User: What is the target, and where does the binder sit on it?

Reply: It is a glutaredoxin family protein from Gammaproteobacteria. The site is mostly helical, with hydrophobic side chains flanked by arginines and lysines.

User: Here is the target sequence: MGTVTRTFFRGVRSALTPAMLAFDRFGKPTPVERSAEAQAEVDRACQDLTLYQFRTCPFCVKVRHEIHRLALPIALRDTREDPAAKEALQAGGGRTMVPCLAIAGEGSETRWLYESEEIKRYLRHRFEPASTG

And the starting design, a 64-residue minibinder with two helices: DNEEFWERAFELHDRFVKENGEAARNLFLSLGGDEEDLEEFMEIFKQLAFVEIVEELAEERRRQ

Predicted complex (target, then binder):
């Protein structure tokens, strides 16, 4: 199955790209609202977070939508368009699977959190505002 | 209901991939697929599944 198969897969993926980009754009939830002071604290906390992902990955869309809902300015690295990002993910996390959240610690080793549901659970636990009702 | 639509799509997609991903992987390999190509195949599988789920849910919404 070598080169012909890979060329075919690239073609199929290219045909799927417009649909995936539309889903990413049009499926974004409404962001939470915070006071300016509370949002500034969130913005500072997000400086230690990086999401390894690529645009058209469905599980990555899931995580990016949660990031948008929580109003989190987390840095994104694209593992399909940036080979250095893919290499860093392999070296740090041990796998090239996405999505993966890199959580930098003060003086401690970076934590590499895989699986979209685990990432979403972590982000909600850390950043979900208190219920208004 | 836009948030409800997408939440349901993601939930169905997560379940579908969990239930069918191993079978899809095994089918690819049994047909002579290279392990080098498995990551790409599985990504295509996941994307196709999501497109189909979204299309089905959108069709259901239009019938309501």
């Amino acid at each position: 199955m070598g080169t012909v198969t890979r060329t075919f897969f690239r073609g199929v993926r290219s045909a799927l790209t417009p649909a995936m980009l539309a889903f990413d754009r049009f499926g974004k939830p409404t962001p939470v609202e915070r006071s300016a002071e509370a949002q500034a604290e969130v913005d500072r906390a997000c400086q230690d977070l990086t999401l390894y992902q690529f645009r058209t990955c469905p599980f990555c869309v899931k995580v990016r939508h949660e990031i948008h809902r929580l109003a989190l300015p987390i840095a994104l690295r694209d593992t399909r368009e940036d080979p250095a990002a893919k290499e860093a993910l392999q070296a740090g996390g041990g796998r090239t699977m996405v999505p993966c959240l890199a959580i930098a610690g003060e003086g401690s080793e970076t934590r590499w959190l895989y699986e979209s549901e685990e990432i979403k659970r972590y982000l909600r636990h850390r950043f979900e505002p208190a219920s208004t009702g | 209901d836009n948030e409800e639509f997408w939440e349901r799509a993601f939930e169905l997609h997560d379940r579908f991939v969990k239930e069918n991903g191993e079978a899809a992987r095994n089918l690819f390999l049994s047909l002579g697929g290279d392990e080098e190509d498995l990551e790409e195949f599985m990504e295509i599988f996941k994307q196709l599944a999501f497109v189909e789920i979204v299309e089905e849910l959108a069709e259901e919404r239009r019938r309501q």

How should I read the results?

Reply: All structures and outcomes here are computed predictions, with no experimental check. Each trial mutates the binder and is compared with the baseline, the best design so far. Three-letter names such as Phe9 denote target residues unless marked as the binder's.

User: What happens on changing phenylalanine 41 to asparagine? It sits in helix 2, against Phe9.

Reply: This is expected to reduce affinity. The variant has no reliable pose, so its contacts are unknown, but a small polar amide is probably a poor substitute for a ring against Phe9.

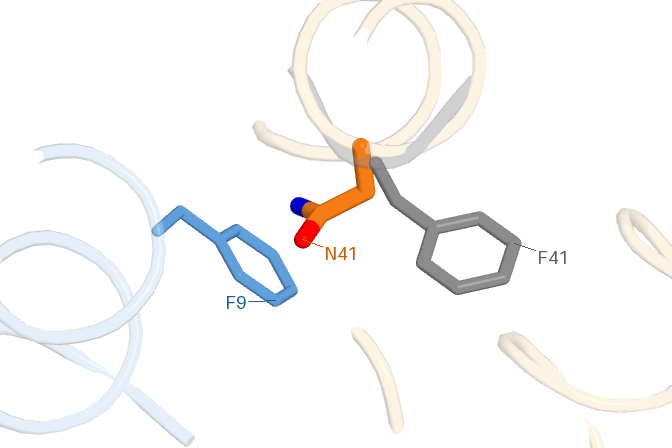
Phenylalanine 41 to asparagine near Phe9, overlaid on the earlier design's pose, with the old side chain gray, the new one orange and target residues blue. Here and below, any dashes link polar atoms that lie close in one sampled model; the discussion ignores those that don't recur across predictions.

User: Glutamine 47, also in helix 2, touches Met20, Thr56 and Pro58 and hydrogen-bonds to the Thr56 backbone. What about glutamine 47 to glutamate?

Reply: Predicted affinity holds steady. Glutamate keeps Pro58 and forms a salt bridge with Arg13, but loses Met20 and Thr56. The binder's Glu43 also pairs with Arg13, while its Glu40 loses both of its bridges. Gains and losses seem to cancel.

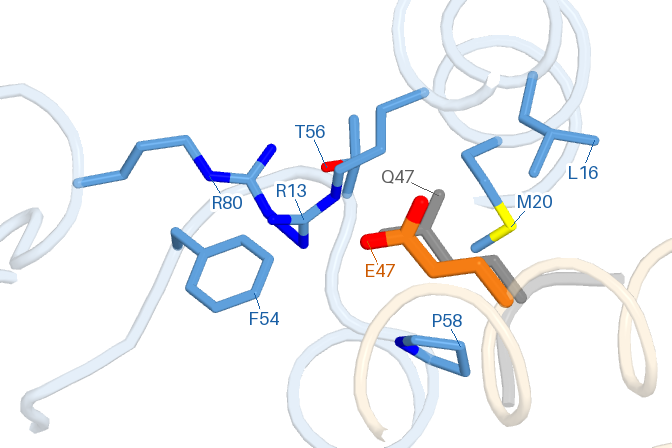
Glutamine 47 to glutamate, with Arg13, Met20, Thr56 and Pro58.

User: And aspartate 37 to glutamate, where helix 2 makes a salt bridge with Arg6?

Reply: The predicted effect is neutral. The longer side chain trades that bridge for packing against Thr5 and Phe9, apparently an even exchange.

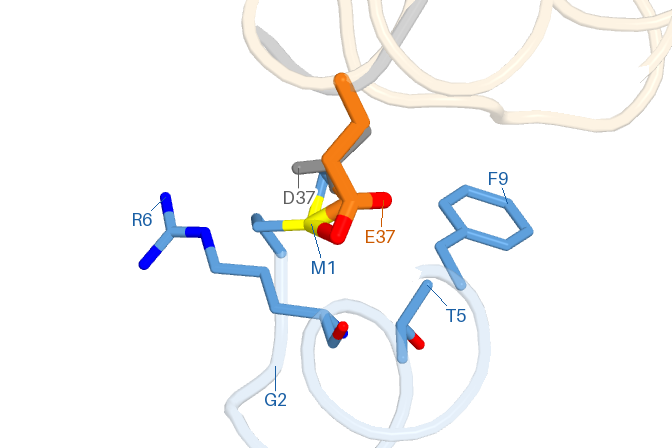
Aspartate 37 to glutamate, with Thr5, Arg6 and Phe9.

User: Lysine 46 in helix 2 rests on Phe59. What does lysine 46 to histidine do?

Reply: It is expected to enhance affinity greatly, and becomes the baseline. Histidine touches both Pro58 and Phe59, and its compact ring may fit these two cyclic side chains better than a flexible, charged lysine. Elsewhere, the binder's Glu43 gains a bridge to Arg13 and its Glu40 loses one to Arg80.

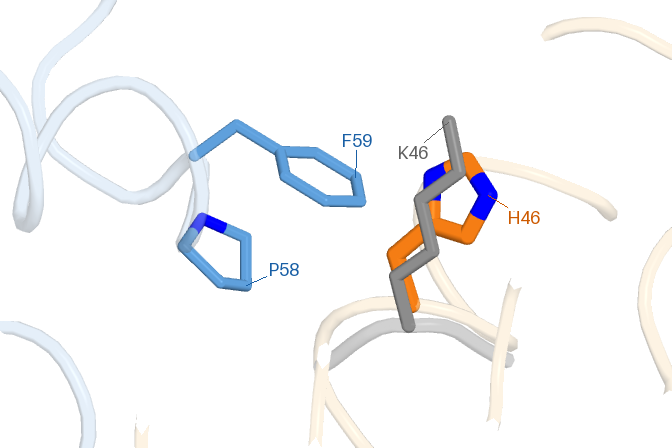
Lysine 46 to histidine, with Pro58 and Phe59.

User: How about valine 51 to isoleucine, further along helix 2 against Leu16 and Phe23?

Reply: Little change in affinity is predicted. Isoleucine additionally reaches Ala19 and Met20, so there is room for it, but valine may already cover what matters.

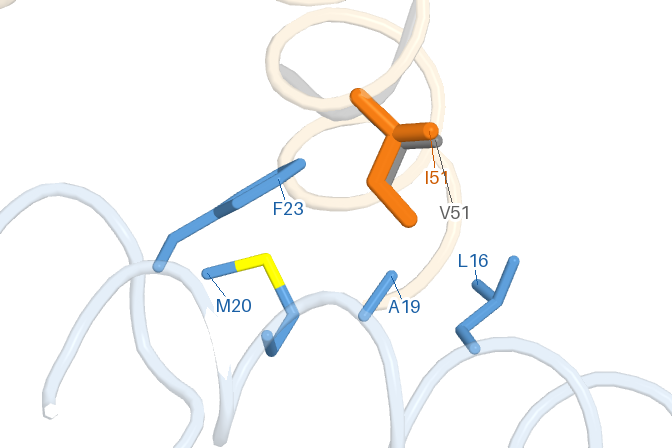
Valine 51 to isoleucine, with Leu16, Ala19, Met20 and Phe23.

User: Glutamate 40 in helix 2 lies against Phe9 and pairs with Arg13. What follows from glutamate 40 to arginine?

Reply: The predicted effect is strongly negative. Arginine still touches Phe9, but puts a positive charge beside Arg6 and Arg13, so repulsion is the likely cause.

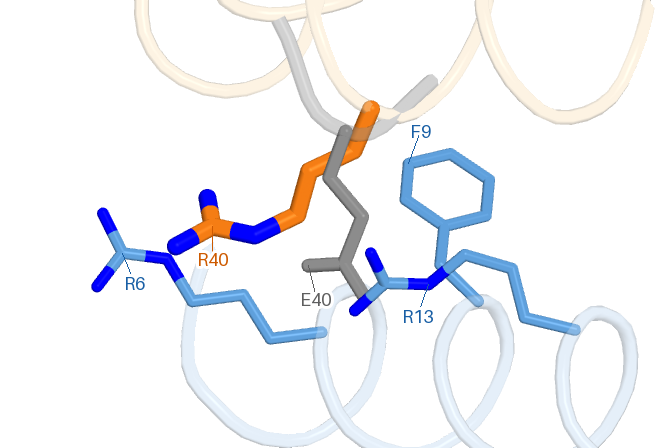
Glutamate 40 to arginine, with Arg6, Phe9 and Arg13.

User: And glutamate 40 to valine, starting from those same contacts?

Reply: Modelled affinity stays about level. Valine packs against Phe9 and Arg13 with no salt bridge, while the binder's Asp34 and Glu39 gain bridges to Arg6 and Lys86. This suggests that avoiding a positive charge here matters more than keeping a negative one.

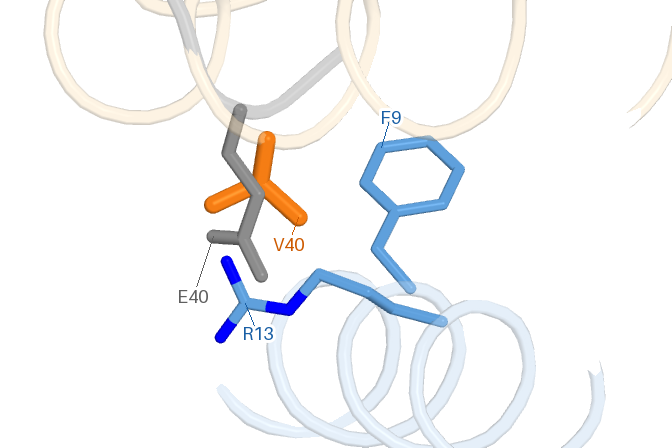
Glutamate 40 to valine, with Phe9 and Arg13.

User: What about glutamine 47 to methionine? In the baseline, the glutamine touches Met20, Thr56 and Pro58.

Reply: This mutation is expected to enhance affinity, and it joins the binder's His46 in the new baseline. Methionine keeps all three contacts and adds Arg13 and Leu16. A flexible nonpolar chain probably suits this largely hydrophobic hollow better than an amide or an acid. The binder's Glu39 and Glu40 also gain bridges to Lys86 and Arg80, respectively.

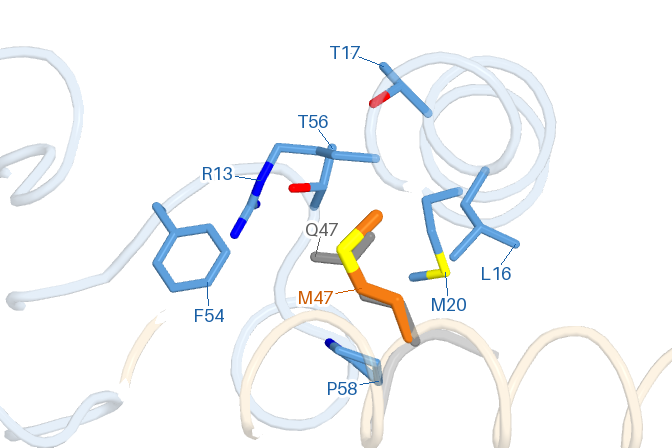
Glutamine 47 to methionine, with Arg13, Leu16, Met20, Thr56 and Pro58.

User: In helix 1, phenylalanine 28 meets Phe9. How does phenylalanine 28 to methionine fare?

Reply: It leaves predicted affinity essentially unchanged. Methionine keeps Phe9 and adds Met1, so a nonpolar chain seems sufficient without the ring.

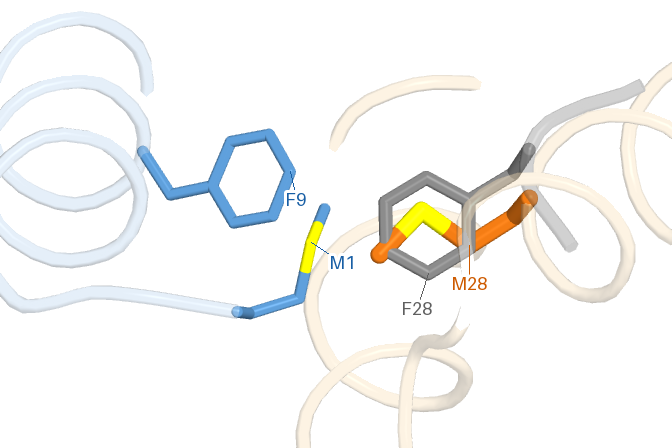
Phenylalanine 28 to methionine, with Met1 and Phe9.

User: Glutamate 43 in helix 2 bridges Arg13 and Arg80 and touches Phe54. What does glutamate 43 to arginine give?

Reply: It is expected to reduce affinity sharply. No dependable pose emerges, but replacing two salt bridges with a positive charge between two arginines is a plausible reason.

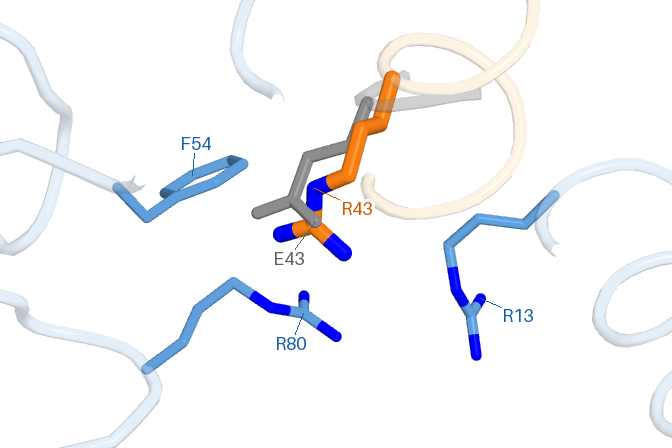
Glutamate 43 to arginine, with Arg13, Phe54 and Arg80.

User: And glutamate 39 to lysine, at the helix 2 position paired with Lys86?

Reply: Here the predicted effect is negligible. Lysine loses the bridge and only grazes Thr96. This position is probably peripheral enough for the side chain to avoid like charges.

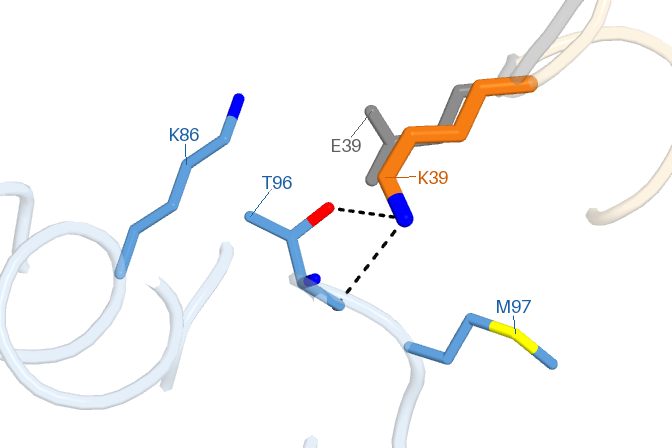
Glutamate 39 to lysine, with Lys86 and Thr96.

User: Phenylalanine 10 in helix 1 lies against Val61 and Lys62. What happens with phenylalanine 10 to glutamine?

Reply: The predicted effect is negative, and large. The new residue touches Lys62 and makes a backbone hydrogen bond with it, but loses Val61. The binder's His13 also trades Pro58 for Lys62. The added polar contacts apparently cannot replace the ring's packing.

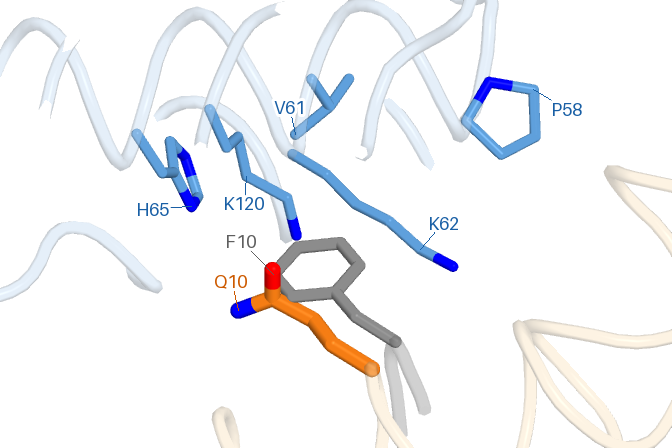
Phenylalanine 10 to glutamine, with Pro58, Val61 and Lys62.

User: What about glutamate 43 to aspartate, at the position contacting Arg13, Arg80 and Phe54?

Reply: Affinity is expected to stay much the same. Aspartate retains both bridges and the Phe54 contact, so charge seems to count for more than length.

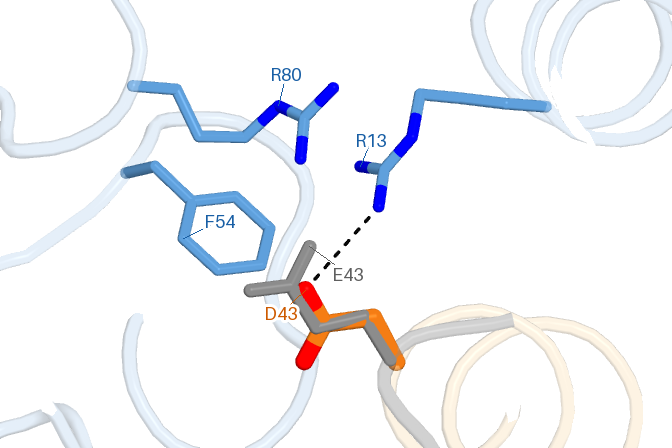
Glutamate 43 to aspartate, with Arg13, Phe54 and Arg80.

User: How does phenylalanine 10 to methionine affect that seat on Val61 and Lys62?

Reply: It is expected to reduce affinity substantially. Methionine touches Phe23 and Lys62 but, like glutamine, loses Val61. Being nonpolar appears insufficient here, and the ring's broad, rigid shape is probably what fits.

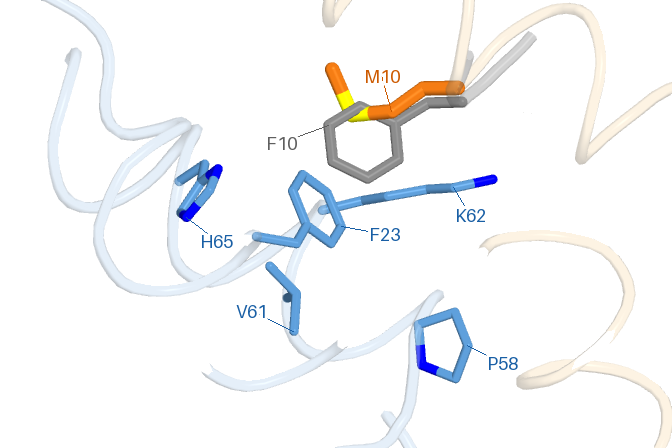
Phenylalanine 10 to methionine, with Phe23, Val61 and Lys62.

User: Near the start of helix 1, glutamate 3 touches Pro29 and hydrogen-bonds to the Thr30 backbone. What about glutamate 3 to alanine?

Reply: The prediction barely moves. Alanine makes no lasting contact with the target, suggesting that these edge interactions contribute little.

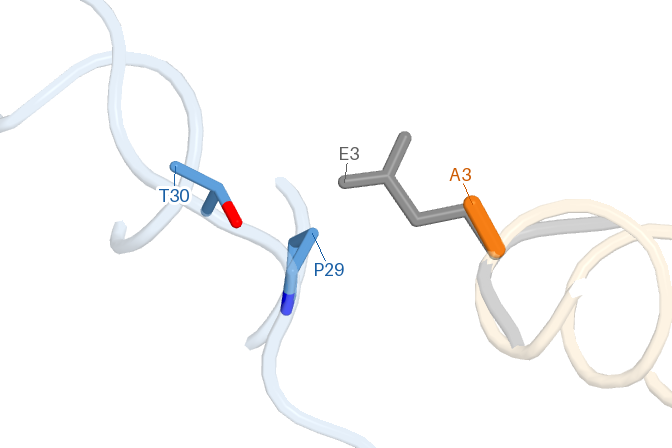
Glutamate 3 to alanine, with Pro29 and Thr30.

User: And tryptophan 6 to methionine, one turn along, against Phe23 and Gly27?

Reply: No real shift in affinity is expected. Methionine keeps both contacts, while the binder's Asn2 picks up Phe26 and its Glu7 pairs with Lys120. These additions may offset the smaller side chain.

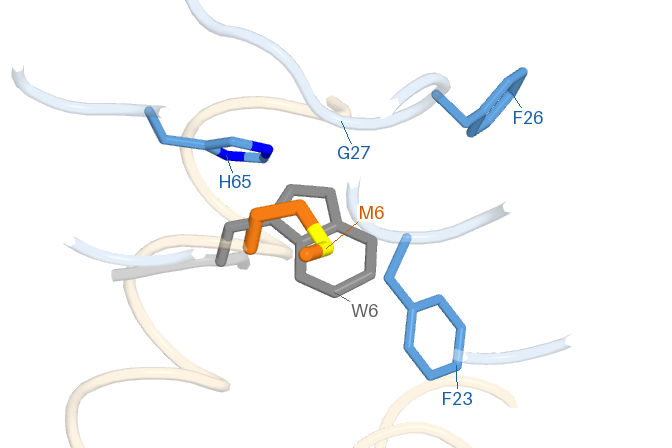
Tryptophan 6 to methionine, with Phe23, Phe26 and Gly27.

User: Leucine 48 in helix 2 touches Leu16. What does leucine 48 to methionine change?

Reply: Very little, in terms of predicted affinity. Methionine makes the same contact, presumably supplying a similar nonpolar surface.

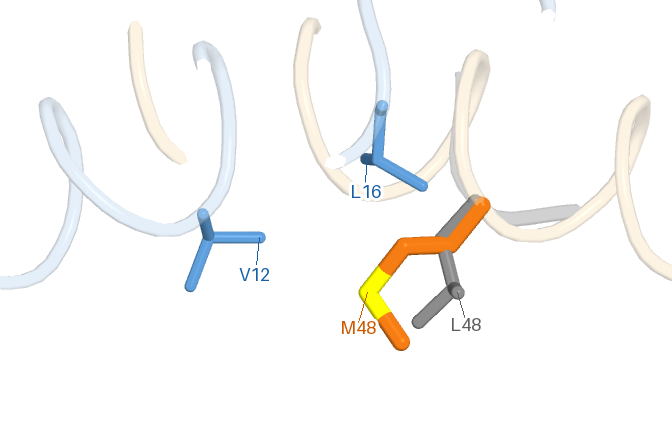
Leucine 48 to methionine, with Val12 and Leu16.

User: What about glutamate 36 to serine? This helix 2 residue has no consistent target contact in the baseline.

Reply: The predicted effect is neutral. Serine makes no consistent contact either, so there is probably little to gain or lose.

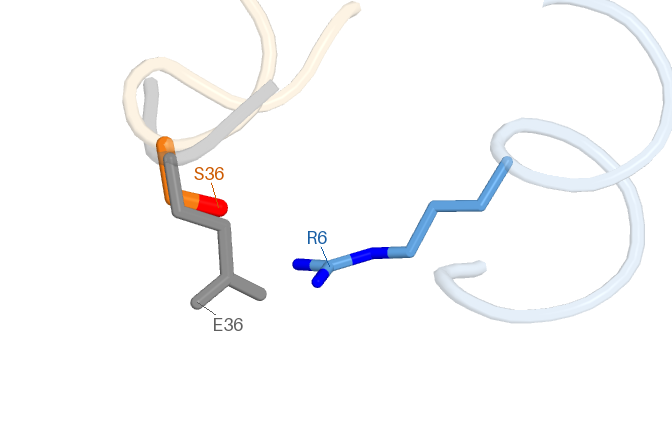
Glutamate 36 to serine, with Arg6.

User: And leucine 48 to isoleucine, again facing Leu16?

Reply: Computed affinity remains comparable. Isoleucine keeps Leu16, although the binder's Val51 loses that contact and its Ile44 loses Val12. Position 48 seems to accept several nonpolar shapes.

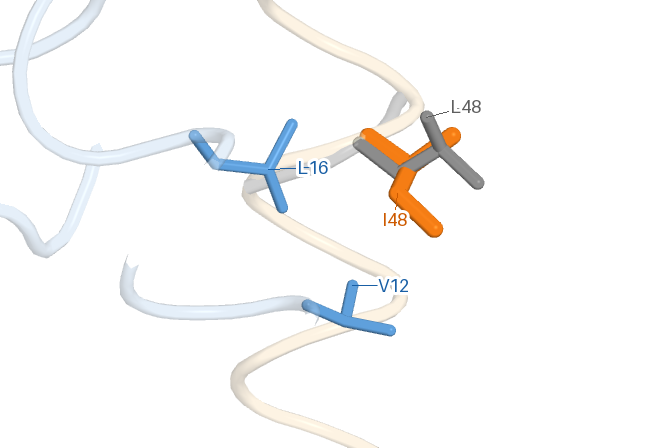
Leucine 48 to isoleucine, with Val12 and Leu16.

User: Which design comes out best overall?

Reply: The one carrying lysine 46 to histidine and glutamine 47 to methionine. It is expected to enhance affinity greatly over the start, and its interface is predicted with confidence.

Its sequence is: DNEEFWERAFELHDRFVKENGEAARNLFLSLGGDEEDLEEFMEIFHMLAFVEIVEELAEERRRQ

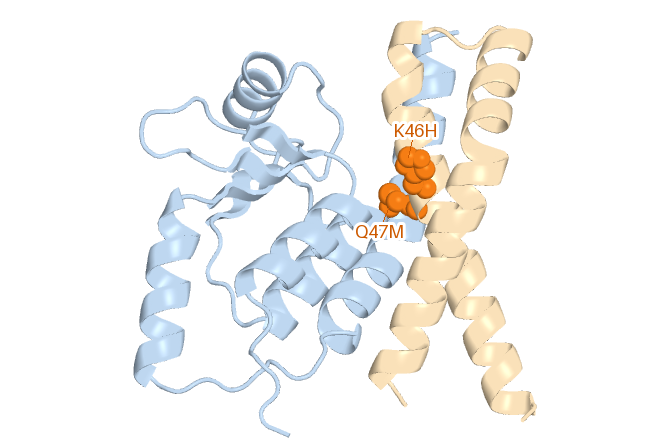
The final complex, with the target pale blue, the binder pale orange and the side chains that differ from the start as orange spheres.

User: So what does this target want from a binder?

Reply: The predictions favor close packing at a few binder positions: phenylalanine at 10 against Val61 and Lys62, phenylalanine at 41 against Phe9, histidine at 46 over Pro58 and Phe59, and methionine at 47 among Leu16, Met20 and Pro58. The binder's His13, Val17, Ile44, Phe50 and Val54 also line the interface, but their importance is untested.

Near Arg13 and Arg80, the predictions favor either acid at binder position 43, and glutamate or valine at 40. Positions 6, 28, 48 and 51 accept the nonpolar alternatives tried, while 3, 36, 37 and 39 tolerate their substitutions without predicted gain. The changes to avoid are a positive charge at 40 or 43, a small polar residue at 41, and a flexible chain in place of the ring at 10.